Mutating a minibinder against a Streptomyces 4'-phosphopantetheinyl transferase superfamily protein

Target sequence: MGIDIEADDGGDEPDPALVERACGPGERAELRDAPDPRRTFLRQWVRKESLVKVGAASLDEPGRTDVPVRGGSPARRCGWWLTDWWAPGAVACVAAREQVPPRTVSVGAHGPFR

Starting binder: GYRAVIDFEKRELTIYRPDGTVKETVPLDELNEEVLKNLFKALPSGVPIYVIAPDGSKLDKEDLKIIKAILEVPFEEAESQ

All structures and binding outcomes here were predicted by computer, and none was measured.

1. The first design changed the binder's F to V at position 40, A to V at 53, L to D at 59 and E to K at 72. It ranked lower than the starting sequence, which remained the baseline. Neither could be placed reliably on the target, so no contacts explained the difference.

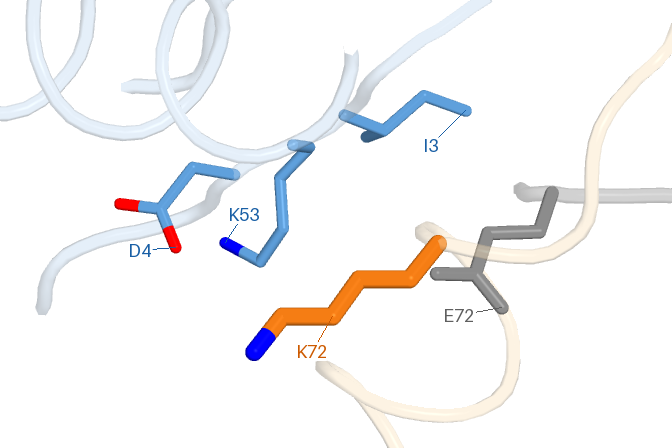
E to K at binder position 72 with target I3, D4 and K53, showing the old side chain in gray, the new one in orange and target residues in blue. In every panel, a dashed line is a polar contact in that particular model; a bond that most other predictions lack is treated as absent in the text.

2. L to I at position 71, in the binder's second helix, underperformed in silico. Isoleucine branches nearer the backbone and generally suits helices less well, but with the binding mode still uncertain, that explanation was only a guess.

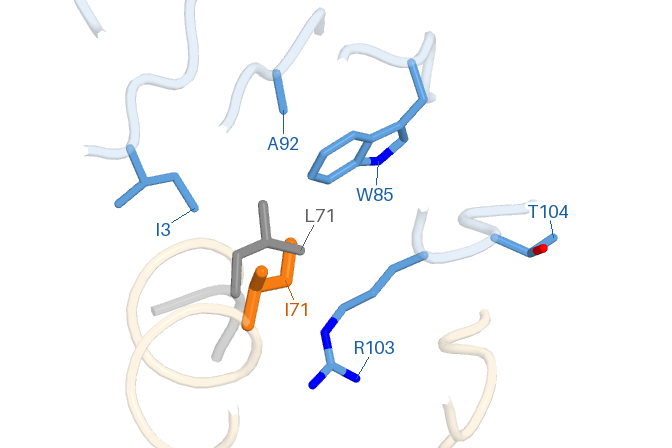
L to I at position 71, with target I3, W85 and A92.

3. A to V at position 53, now alone, was expected to hurt. The bulkier loop residue gave no dependable model of the complex, leaving the cause unclear.

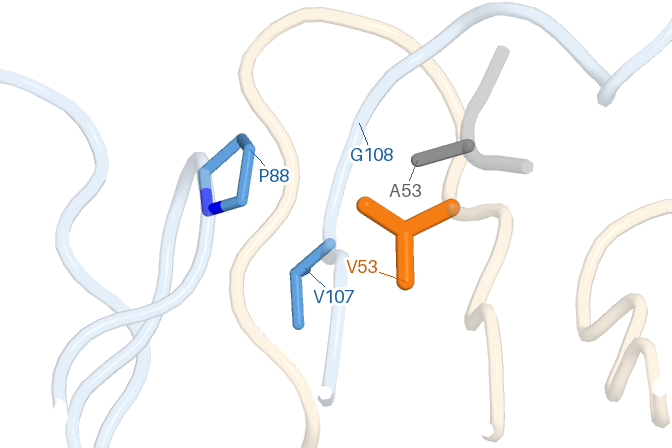
A to V at position 53, with target P88, V107 and G108.

4. With L to I at position 64, also in the second helix, predicted affinity fell. The binder's placement remained unresolved, and the starting sequence was retained.

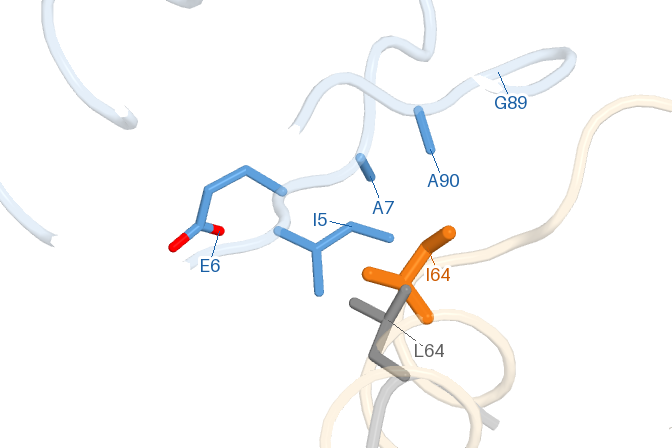
L to I at position 64, with target I5, E6 and A7.

5. P to V at position 74 ranked higher and became the baseline. The binder now had a credible position on the target, although V74 itself made no consistent contact. Proline lacks the backbone NH used in helical hydrogen bonds, so replacing it may have steadied the second helix and helped its neighbours meet the target.

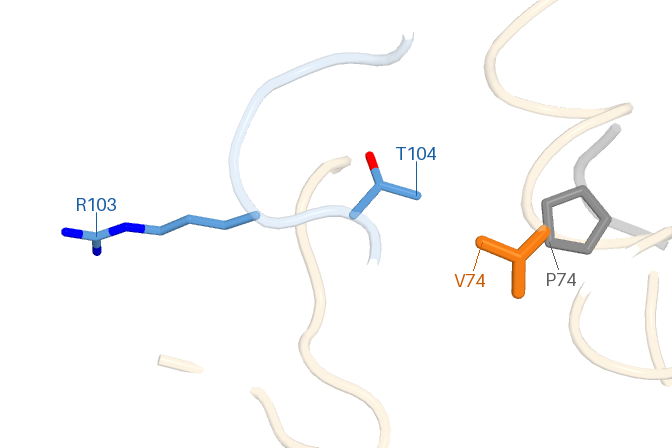
P to V at position 74, with target R103 and T104.

6. I to Y at position 52, in the fourth strand, underperformed in silico. I52 had rested against target F113, whereas the tyrosine lay against A109, and binder Y50 picked up target V105. Exchanging a large aromatic partner for a small alanine may have cost more than the new packing returned.

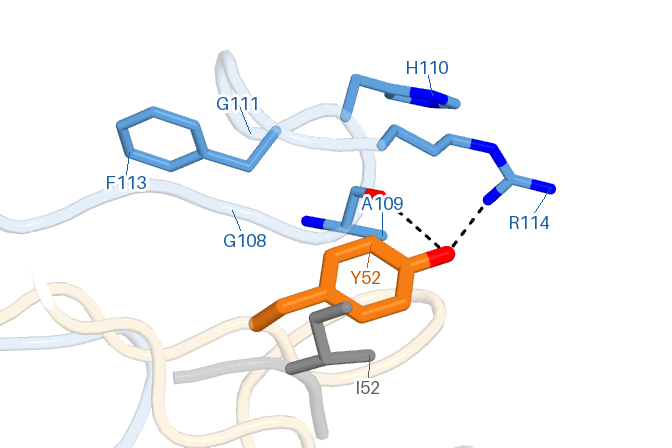
I to Y at position 52, with target A109 and F113.

7. The next design combined I to F at position 52, L to F at 64, L to I at 71 and E to Q at 76. It ranked far lower. In the baseline, I52 met target F113, L64 lay along I5, E6 and A7, L71 touched W85, and E76 touched M1. The mutant no longer docked convincingly, and no single mutation could be blamed.

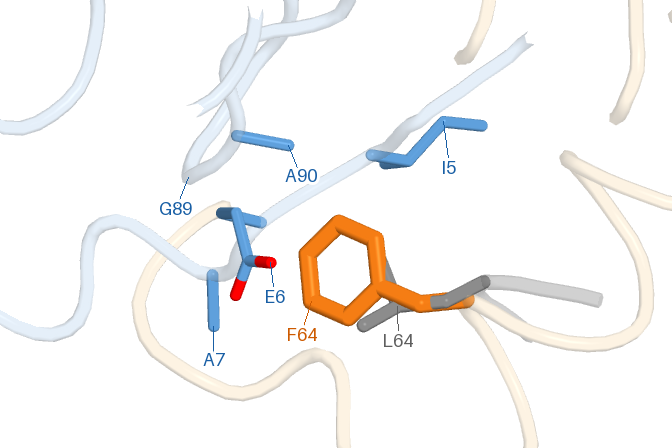
L to F at position 64, with target I5, E6 and A7.

8. Predicted affinity fell with F to I at position 75. From the second helix, the phenylalanine had covered target T83, V94 and V100; with isoleucine, the binding mode became uncertain. This largely hydrophobic patch seemed to need the reach of the ring.

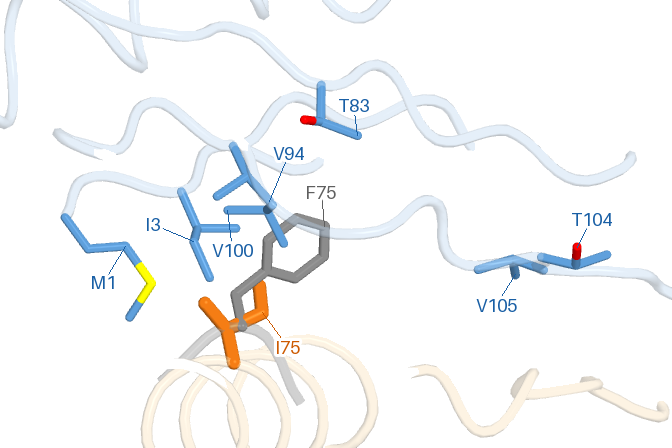
F to I at position 75, with target T83, V94 and V100.

9. E to L at position 79, further along that helix, was expected to help and was carried forward. The glutamate had only grazed target M1, A96, R97 and E98, while leucine settled against A96, E98 and V100. A nonpolar side chain probably suited the alanine and valine better, and it also removed a negative charge near target E98.

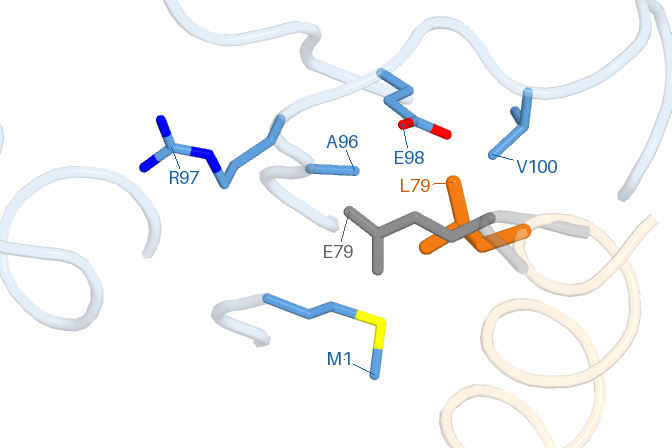
E to L at position 79, with target A96, E98 and V100.

10. This design changed A to G at position 42, P to I at 48, I to L at 49 and L to Y at 59. It outperformed the baseline in silico, and all four mutations were kept. Loop position 42 had no lasting contact either way, and strand position 48 still only brushed target S106. Its neighbour, position 49, went from glancing contacts to packing against target W85. In a loop, L59 had touched target G89, whereas Y59 lay across P88, G89 and A90 and formed a hydrogen bond to the P88 backbone. Binder Y16 also gained target F113, while L79 lost A96. The contacts of L49 and Y59 were plausible sources of the gain, but neither mutation was tested alone.

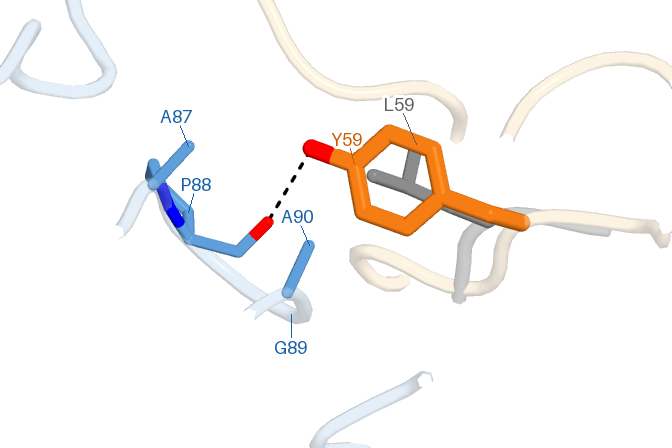
L to Y at position 59, with target P88, G89 and A90.

11. With F to L at position 75, predicted affinity fell sharply. Leucine kept the ring's contacts with target M1, V94, V100 and V105 but lost T83. As with isoleucine earlier, hydrophobicity alone appeared insufficient, suggesting that the broad, flat ring filled this site better.

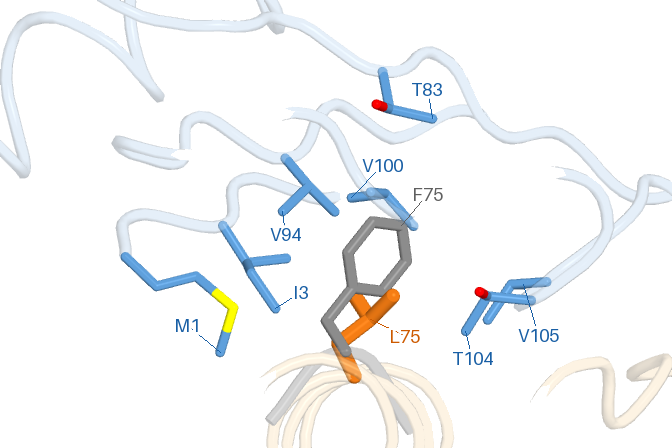
F to L at position 75, with target M1, T83, V94, V100 and V105.

12. F to L at position 8, Y to L at 50, I to T at 52 and F to I at 75 together underperformed by a wide margin in silico. Loop position 8 had no regular target partner before or after. Y50 had lain against target G108 and F113, but leucine met S106 instead. Position 52 shifted its light contact from H110 and G111 to A109, and position 75 lost T83. Binder V51 and S57 also let go of target A87 and P88, respectively. Removing aromatic rings from the interface probably mattered, though the effects could not be separated.

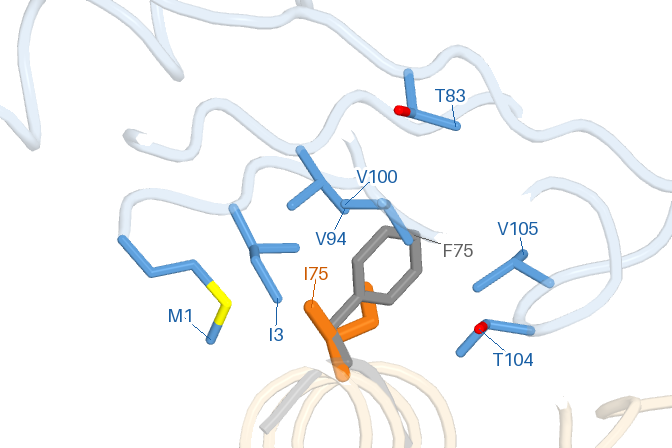
F to I at position 75, with target T83, V94 and V100.

13. Another design changed Y to R at position 16, V to M at 47, A to L at 53 and L to Y at 64. It ranked lower. Position 16, in the second strand, still met target F113, and loop position 47 remained peripheral. L53 pressed on target P88, which alanine had only skimmed. Y64 kept target I5 and A7 and added a hydrogen bond to the G89 backbone. Elsewhere, binder S45 gained target P101, but S57 lost P88 and K68 lost I5. The larger side chains may have displaced their neighbours, offsetting the new contacts.

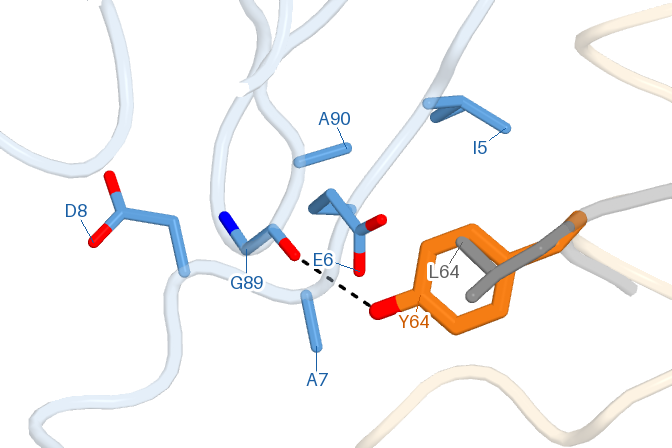
L to Y at position 64, with target I5, A7 and G89.

14. A to T at position 53 was expected to hurt. Alanine's faint contact with target P88 disappeared, which seemed too little to explain the result. Valine and leucine had also appeared here in lower-ranked designs, so the loop may have preferred a small residue.

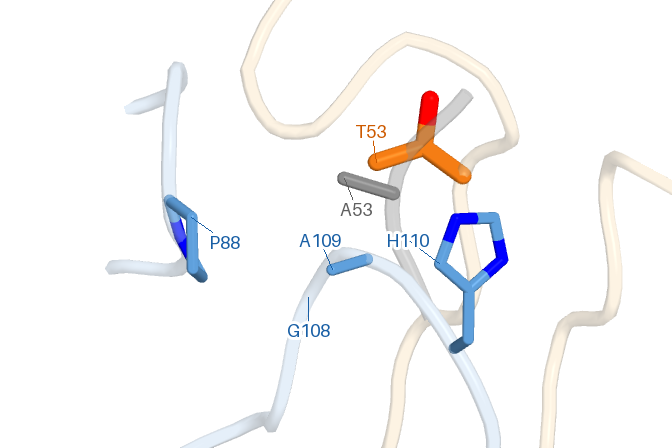
A to T at position 53, with target P88, G108 and A109.

15. V to T at position 5, in the binder's first strand, lowered predicted affinity. Valine had leaned on target F113, but threonine held no stable contact, although binder S45 gained target P101. The two side chains have similar shapes, so placing a hydroxyl beside a nonpolar ring was the likely cost.

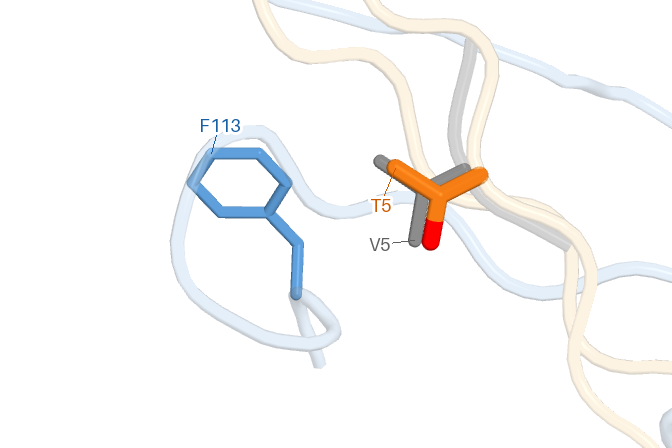
V to T at position 5, with target F113.

16. I to W at position 67, in the second helix, ranked much lower. Isoleucine had touched target I5 and W85; tryptophan kept I5 but exchanged W85 for A87 and A90. Binder L71 gained target I3 and I5, and F75 gained W85, while V51 lost W85 and L64 lost A7. This reshuffling suggested that the bulky ring had pushed the helix out of its earlier fit.

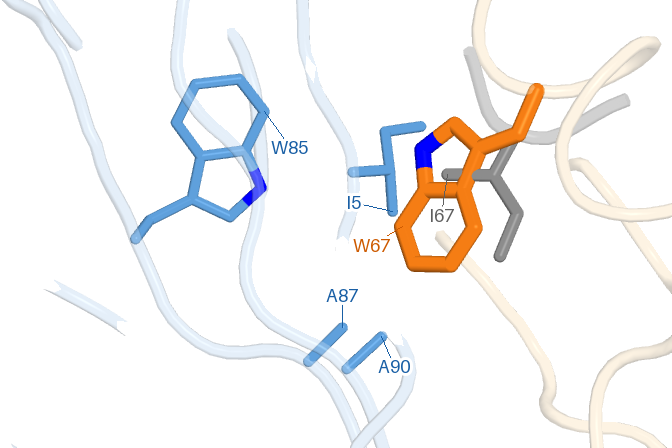
I to W at position 67, with target I5, W85, A87 and A90.

Design 10 was the best overall, ranking far above the start with a confidently predicted interface. It carried P to V at position 74, E to L at 79, A to G at 42, P to I at 48, I to L at 49 and L to Y at 59.

Final binder: GYRAVIDFEKRELTIYRPDGTVKETVPLDELNEEVLKNLFKGLPSGVILYVIAPDGSKYDKEDLKIIKAILEVVFEEALSQ

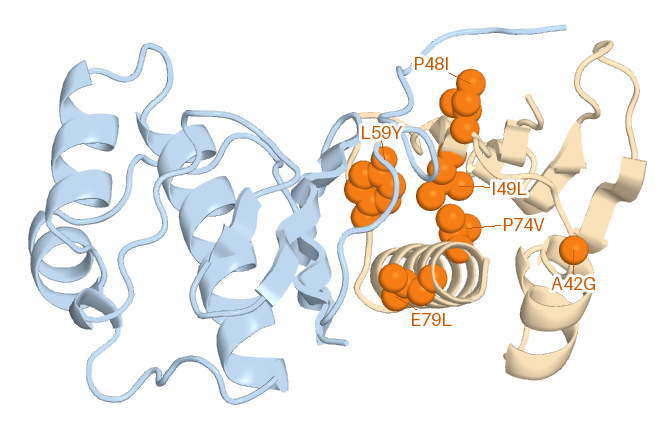
The whole final complex, with the target in pale blue, the binder in pale orange and side chains that differ from the start as orange spheres.

For this target, the predictions favor a largely hydrophobic interface carried by the binder's second helix and fourth strand. The helix does best with phenylalanine at 75 against target M1, T83, V94, V100 and V105, leucine at 79 against E98 and V100, and valine rather than proline at 74. Medium-sized aliphatic residues suit the rest of the core, with binder L64 and I67 on target I5, and L49, V51, I67 and L71 around target W85. Binder K68, E72 and E76 also pack along the target's N-terminal stretch, although K68 sits near the like charge of target K53.

At the edges, the models favor nonpolar or aromatic side chains around target F113, supplied by binder V5, Y16 and Y50, and a tyrosine at 59 that can both cover the P88 loop and hydrogen-bond to its backbone. The evidence for these tyrosines comes only from combined mutations. The predictions argue against shrinking position 75, putting tryptophan at 67 or a polar group at 5, and enlarging 52 or 53.